Engineer: The target is a DUF11 domain-containing protein from Psychrobacter: MKFYASTPAKLASKAAIASLMLAGSLSAQAMLPTPAPEMSNPSNAQNAAAMQQGQTNQAGKVTTKTVAALVSVDAQGQPGLKPIDANTRLKKGNVIEYHSYFTNSSQDRMRNMVVTMSIPEEVRLVGKPSPENVYASVDGQNFSHFPLRGRIDGQMQDVPLELYKHLRWNIEGLGKNETAVVKYRAVVR

The starting design is a 64-residue minibinder: MFEKIKKKAEKEAKKYLEELSEEKGLSEEEIKKIKIFWPGIFVEYIQDDGETGTQEFLVFLKIL

Structure prediction before any mutation:
């Protein structure tokens, strides 16, 4: 029997995506001359992480956690994020915001870290990813600055976001126990 | 390669659903309600001491 959820009681960090390194990652994210991850609020990550299940990780110097939230509008018309949990039903047209956290869990600073993410086939990209310094690809081989432009039907135009298959970020200067956050939204097909 | 990541994710997802079904006693009807999205994540890094590495991550969501 394989236990999906990380067992946090013993900090068995093999699946410890939700367990950021305890050493001071909260305040150090602004010490390097790199774009600070937006919305790297640990409170939000903790709430979303409690609802995420079914993530496998390769052991190594980088630990990751990806959480998803349903983009919703409350009764007053205010936009918000509802963590996806066991009671959340997704259907066509629902908008999901993905938050992926990457922590340097090694003893040495990462001078450069390139993160490439595949967009699931069951969704399509919408909006602008964050941070804004993002590259994208329709084929996984050719990456260009977001937004992609190309010749479609003989005309130069913006590539429809539904054709995007991959996003890539270059993260510079990620110190020991520091965490970077990337985000994008997608619509369920 | 992304094809390799996708095949790995599909295999791991089937394994995960099988284990979850056994652990929770889920019926086939309940399993069919679970939607799993397979974003693959590939990381490449260079550390200050010049050491390099790569890591692959499989991410999927369980939705009941």
């Amino acid at each position: 029997m394989k236990f999906y959820a990380s067992t946090p009681a013993k900090l068995a960090s093999k699946a410890a995506i939700a367990s950021l390194m305890l050493a001071g990652s909260l305040s150090a994210q602004a010490m390097l001359p790199t774009p600070a991850p937006e919305m790297s609020n640990p409170s939000n990550a903790q709430n979303a992480a409690a609802m995420q299940q079914g993530q496998t990780n390769q052991a190594g110097k980088v630990t990751t956690k990806t959480v998803a939230a349903l983009v919703s509008v409350d009764a007053q018309g205010q936009p918000g994020l509802k963590p996806i949990d066991a009671n959340t039903r997704l259907k066509k047209g629902n908008v999901i915001e993905y938050h992926s956290y990457f922590t340097n869990s090694s003893q040495d600073r990462m001078r450069n870290m390139v993160v490439t993410m595949s967009i699931p086939e069951e969704v399509r990209l919408v909006g602008k990813p964050s941070p804004e310094n993002v590259y994208a690809s329709v084929d996984g081989q050719n990456f260009s600055h977001f937004p992609l432009r190309g010749r479609i039907d003989g005309q130069m135009q913006d590539v429809p976001l539904e054709l995007y298959k991959h996003l890539r970020w270059n993260i510079e200067g990620l110190g020991k126990n520091e965490t970077a956050v990337v985000k994008y939204r997608a619509v369920v097909r | 390669m992304f094809e390799k990541i996708k095949k790995k994710a599909e295999k791991e997802a089937k394994k995960y659903l099988e284990e979850l079904s056994e652990e929770k006693g889920l019926s086939e009807e309940e399993i069919k309600k679970i939607k799993i999205f397979w974003p693959g994540i590939f990381v490449e890094y260079i550390q200050d001491d010049g050491e390099t590495g790569t890591q692959e991550f499989l991410v999927f969501l369980k939705i009941l």

How does it sit?

Analyst: Every structure and binding effect here is inferred by computation, not observed. The binder has a helix and two strands. Its first strand pairs backbone to backbone along target R111 to S118, and its second pairs with target G54 and T56. Binder I41 and V43 rest on target F102, while the loop between the strands meets target D108 and R109.

Engineer: Take binder E44->I, I46->Q and Q55->R. E44 pairs with target V114, I46 with R111 and N112, and Q55 hydrogen-bonds to the target backbone at Q58, K61 and V62. How does predicted binding look?

Analyst: Very poor, with no reliable pose. Arginine may fit badly where glutamine bonds beside target K61, though any of the three could be responsible.

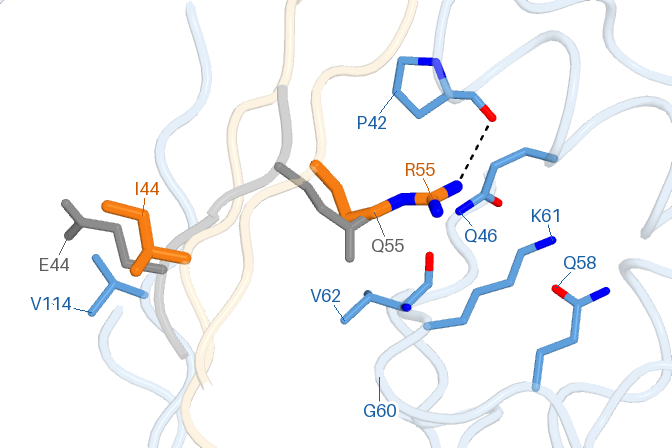
Binder Q55->R and E44->I near target Q58, K61, V62 and V114, with old side chains gray, new ones orange and target residues blue. Each close-up shows one of several predicted models, with close polar atoms joined by dashes; the text follows the consensus of the predictions, so the two can differ.

Engineer: Now E12->L, Y45->W and I46->V. E12 grazes target T56, Y45 lies against K61, V62, M110 and M113, and I46 pairs as before. Does this variant outperform the working design in predicted binding?

Analyst: No, they perform alike, so the start stays. L12 makes no lasting contact, but W45 and V46 keep their partners despite a shifted pose. That patch apparently accepts either aromatic ring.

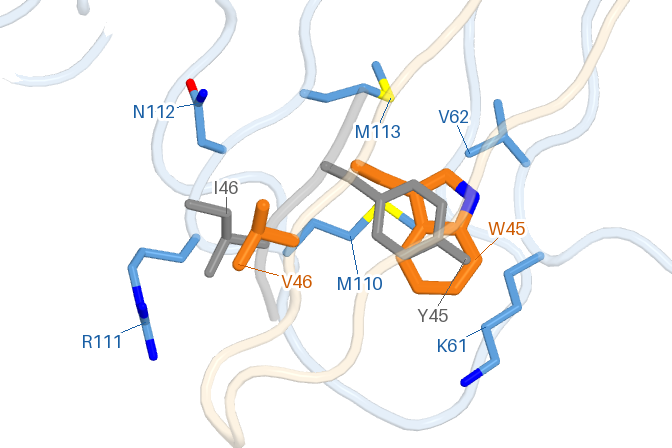
Y45->W and I46->V beside target K61, V62 and M110 to M113.

Engineer: D48 pairs and forms a salt bridge with target R109, and Q55 holds the target loop around K61. Can D48->G with Q55->S be regarded as beneficial?

Analyst: No, it is predicted to be detrimental, leaving the pose uncertain. Glycine has no charge, and serine probably cannot reach glutamine's partners.

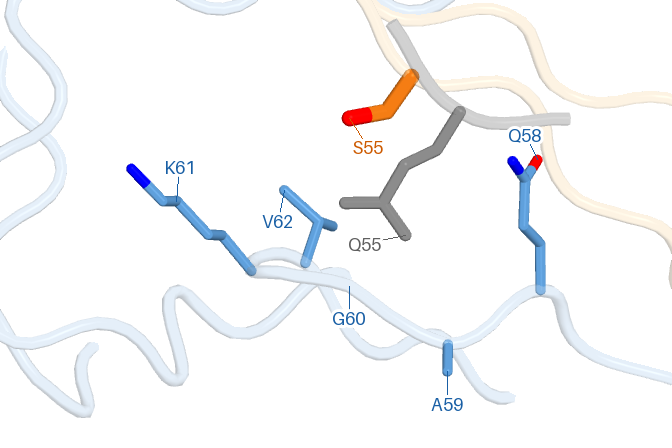
Q55->S overlaid on the earlier pose, beside target Q58 to V62.

Engineer: F37 touches target P120 and E122, Q47 hydrogen-bonds to K61, S106, D108 and R111, and L64 touches A86. Are F37->P, Q47->P and L64->I tolerated without loss of predicted affinity?

Analyst: No, modelled affinity falls and no dependable pose emerges. Proline lacks a backbone NH, so two of them plausibly disrupt the strand.

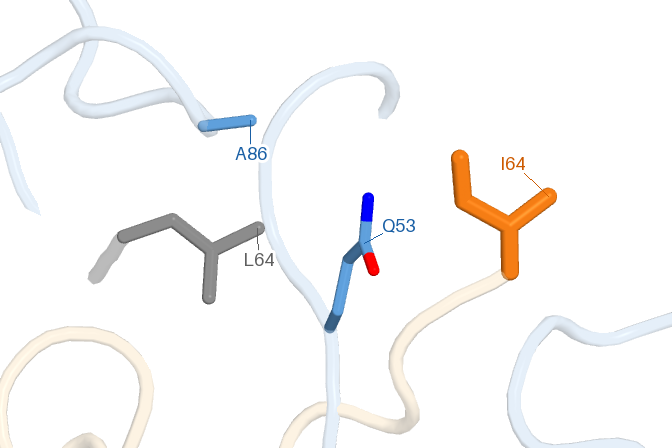
L64->I overlaid on the earlier pose, near target Q53 and A86.

Engineer: How do F2->T, E19->Q and E51->D look? F2 rests on target T116, G140 and H166, E19 has no steady partner, and E51 forms a salt bridge with K61.

Analyst: Unremarkable, with predicted binding unchanged. The pose moves, T2 and Q19 make no stable contact, and D51 keeps the bridge. F2's packing seems dispensable.

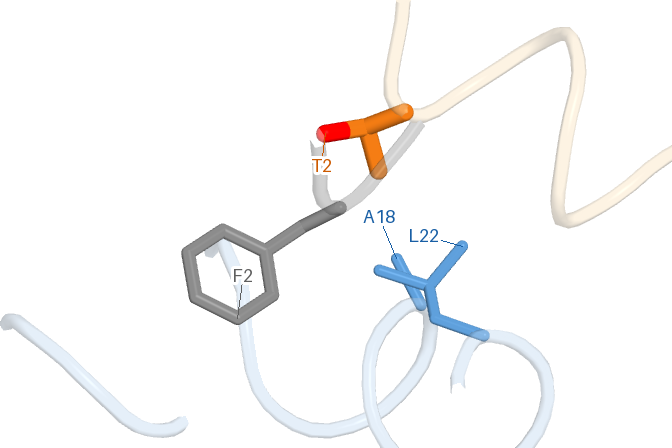
F2->T near target A18 and L22, with the old binder overlaid on the new pose.

Engineer: The backbones of D49 and E56 bond to target D108 and Q58 respectively. Does D49->N with E56->Q outperform the working design?

Analyst: No, the predictions are level. N49 hydrogen-bonds to D108 without the charge clash, and Q56 keeps its bond. Binder Q47 loses its bond to target R111, perhaps offsetting that relief.

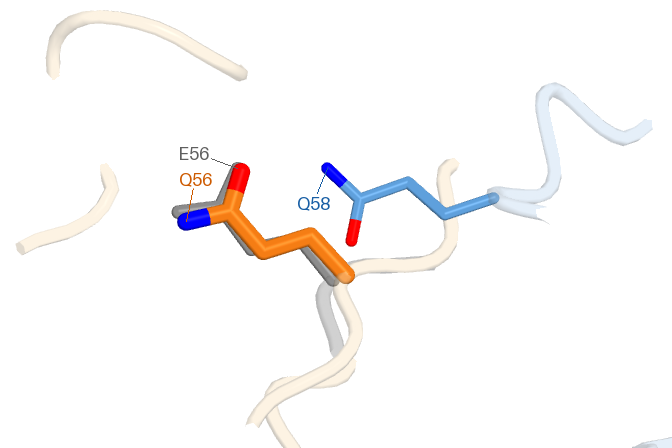
E56->Q beside target Q58.

Engineer: G40 pairs with target S118, and binder K62 has no regular partner. Are G40->F and K62->E beneficial?

Analyst: No, they are computed to be inconsequential. F40 adds contact with S118 and E62 touches target K2, but the second strand loses bonds to target T56 and Q58. Gains and losses may cancel.

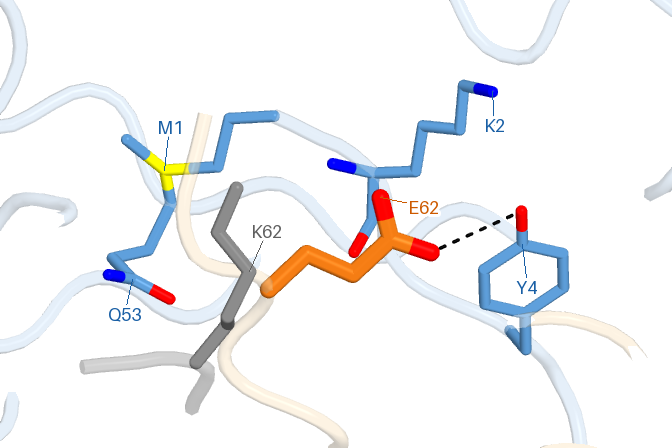
K62->E near target M1, K2, Y4 and Q53.

Engineer: Are F37->V, F42->M and L64->V tolerated? F37 lies on target P120 and E122, F42 pairs with T116, and L64 meets A86.

Analyst: Yes, with predicted affinity unchanged. V37 and M42 keep those contacts, while V64 skims target R89 and L90. Position 42 binds through its backbone, which likely explains its tolerance.

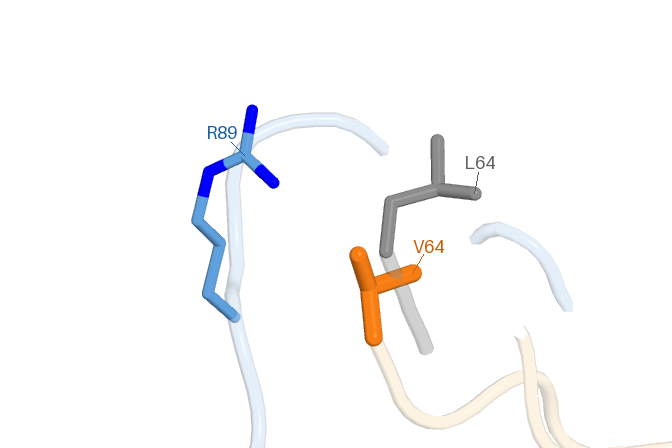
L64->V near target R89, with the old binder overlaid on the new pose.

Engineer: Y16 has no consistent target contact, and G50 just brushes target R111. How do Y16->L and G50->E look?

Analyst: Very poor; predicted binding deteriorates sharply, with no trustworthy pose. The contacts don't explain it, so the binder's own fold may suffer.

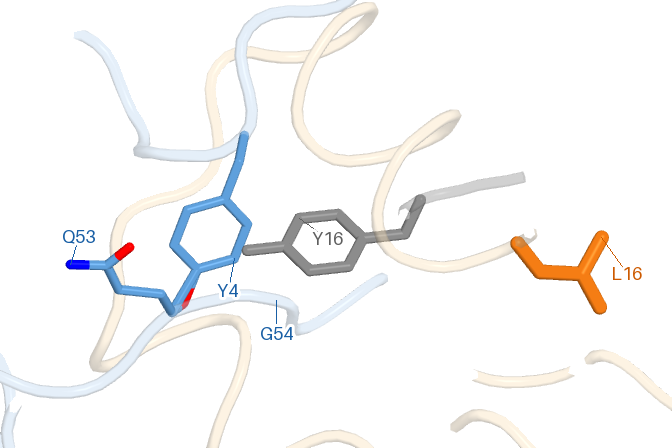
Y16->L overlaid on the earlier pose, near target Y4, Q53 and G54.

Engineer: G40 still pairs with target S118, and K62 is still free. Does G40->Y with K62->V outperform the working design?

Analyst: Yes, it is predicted to bind better and becomes the working design. Y40 lies against target S118 and H166 and hydrogen-bonds to both, while binder F37 gains target I96, V123 and V188. V62 makes no steady contact but may favor the strand shape. Either replacement could be responsible.

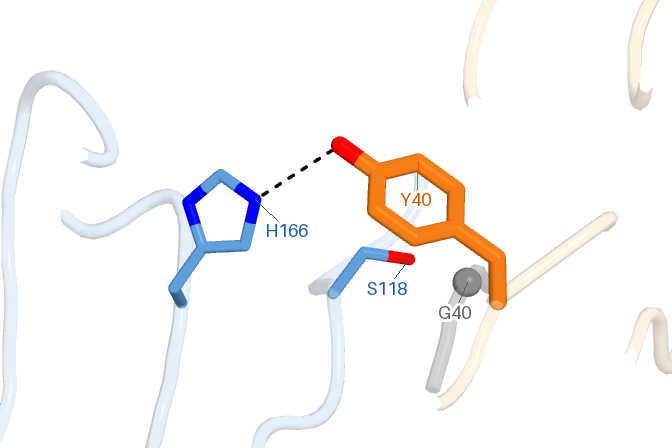
G40->Y beside target S118 and H166.

Engineer: Are Y40->F, F42->P and Q47->I beneficial? Y40 holds target S118 and H166, F42 pairs with T116, and Q47 bonds around K61 and D108.

Analyst: No, they are strongly detrimental in the prediction, and the pose is unresolved. Phenylalanine at 40 was tolerated earlier, so suspicion falls on proline interrupting the pairing or isoleucine removing polar bonds.

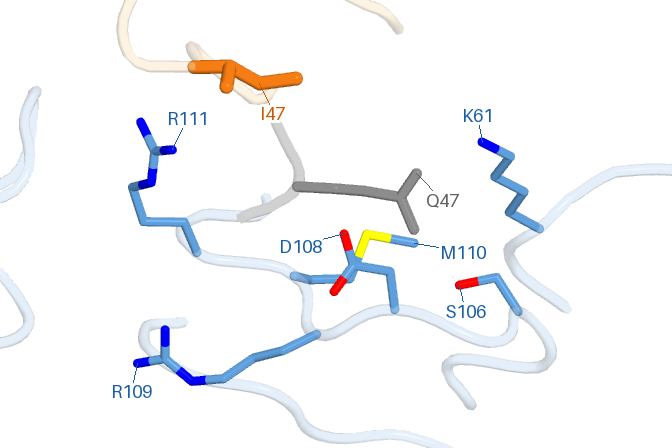
Q47->I overlaid on the earlier pose, near target K61, S106 and D108 to R111.

Engineer: I41 sits on target F102 and M117, and E51 bridges to K61. Are I41->T and E51->P tolerated?

Analyst: No, predicted affinity drops. T41 keeps both partners, but P51 hardly reaches K61 and the pose shifts. The missing salt bridge, or a polar group on a hydrophobic patch, could explain it.

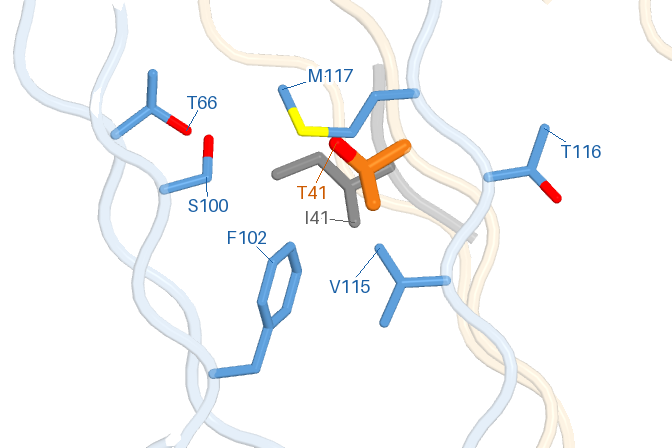
I41->T near target F102 and V115 to M117.

Engineer: E44 pairs with target V114, while D48 holds R109 and bonds to R111. How do E44->P and D48->E look?

Analyst: Very poor for predicted binding, with no credible pose. Glutamate keeps the charge, so proline breaking the pairing is the likelier cause, though the loop may need aspartate's shorter reach.

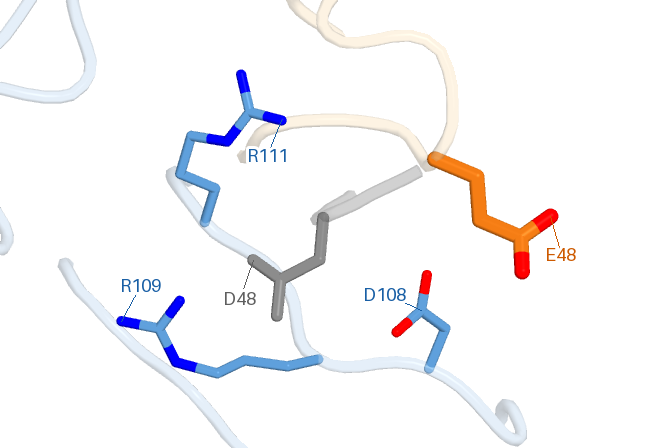
D48->E overlaid on the earlier pose, near target D108, R109 and R111.

Engineer: E12 now touches target Q55, G50 brushes R111, and V59 rests on T66. Does the E12->T, G50->Q and V59->S variant outperform the working design?

Analyst: No, it is predicted to underperform badly, and its placement is uncertain. Serine gives up hydrophobic packing. Both variants replacing G50 fare badly, suggesting the turn needs glycine's flexibility, although neither isolates it.

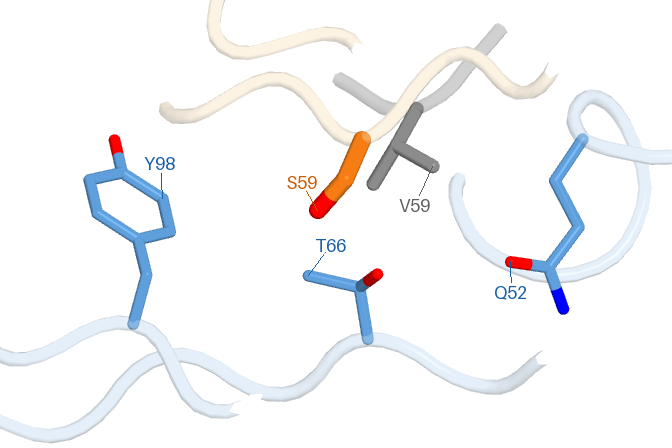
V59->S overlaid on the earlier pose, near target Q52, T66 and Y98.

Engineer: P39 touches target P120, Q47 bonds to K61, S106, D108 and R111, and L64 grazes R89. Are P39->T, Q47->D and L64->Q beneficial?

Analyst: Yes, they are predicted to help, and all three carry forward. D47 forms a salt bridge with target K61 despite sitting near D108, Q64 pairs with the backbone of T88 and L90, and T39 makes only light contacts. The bridge and added pairing plausibly contribute.

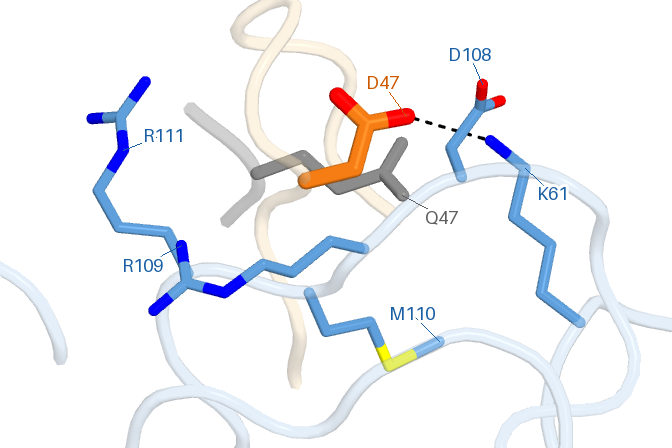
Q47->D near target K61 and D108 to R111, with the old binder overlaid on the new pose.

Engineer: Y40 now bonds only to target S118, through its backbone, and I46 pairs with and lies against R111 and N112. Are Y40->G and I46->V tolerated?

Analyst: Yes, and predicted affinity even improves, so both are kept. Both positions retain their contacts, which leaves the gain largely unexplained. The pose shifts and binder Y16 reaches target Q52, so smaller side chains may allow better seating.

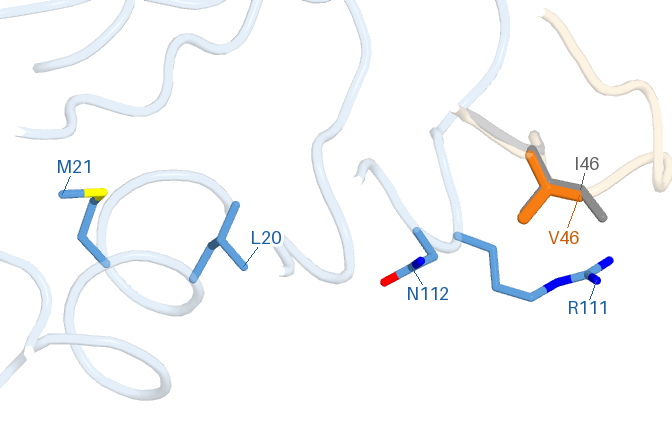
I46->V near target L20, M21, R111 and N112.

Engineer: Which design is best overall?

Analyst: That one, with a confident modelled interface and far better predicted binding than the start. It carries P39->T, I46->V, Q47->D, K62->V and L64->Q, with glycine restored at 40: MFEKIKKKAEKEAKKYLEELSEEKGLSEEEIKKIKIFWTGIFVEYVDDDGETGTQEFLVFLVIQ

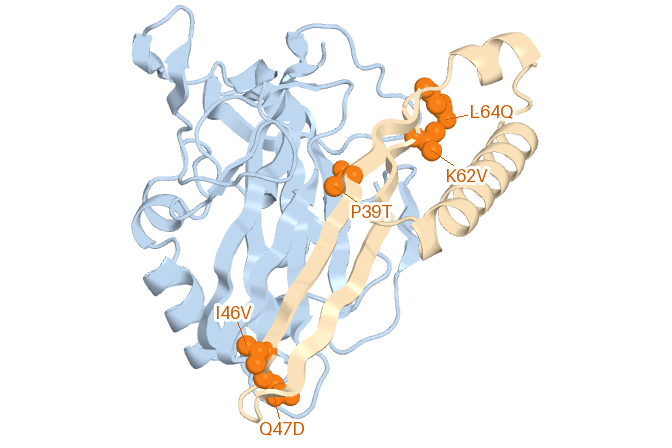
The final complex, with the target pale blue, the binder pale orange and side chains that differ from the start as orange spheres.

Engineer: What does this target want from a binder?

Analyst: The predictions favor two paired strands, with binder positions 40, 42, 44 and 46 along target R111 to S118, and 56, 58, 60 and 62 along target Q52 to Q58. Side chains can vary at 40, 42 and 46, and glycine suffices at 40.

They favor hydrophobic residues at 37 near target P120, at 41 and 43 on F102, and at 59 on T66, plus an aromatic at 45 against M110 and M113. Acids suit 47 and 51 beside target K61, aspartate suits 48 beside R109, and glutamine suits 55 for bonding to the target backbone.

They disfavor introducing proline into either strand or replacing binder D48, G50 or Q55, though these lessons all come from combined replacements.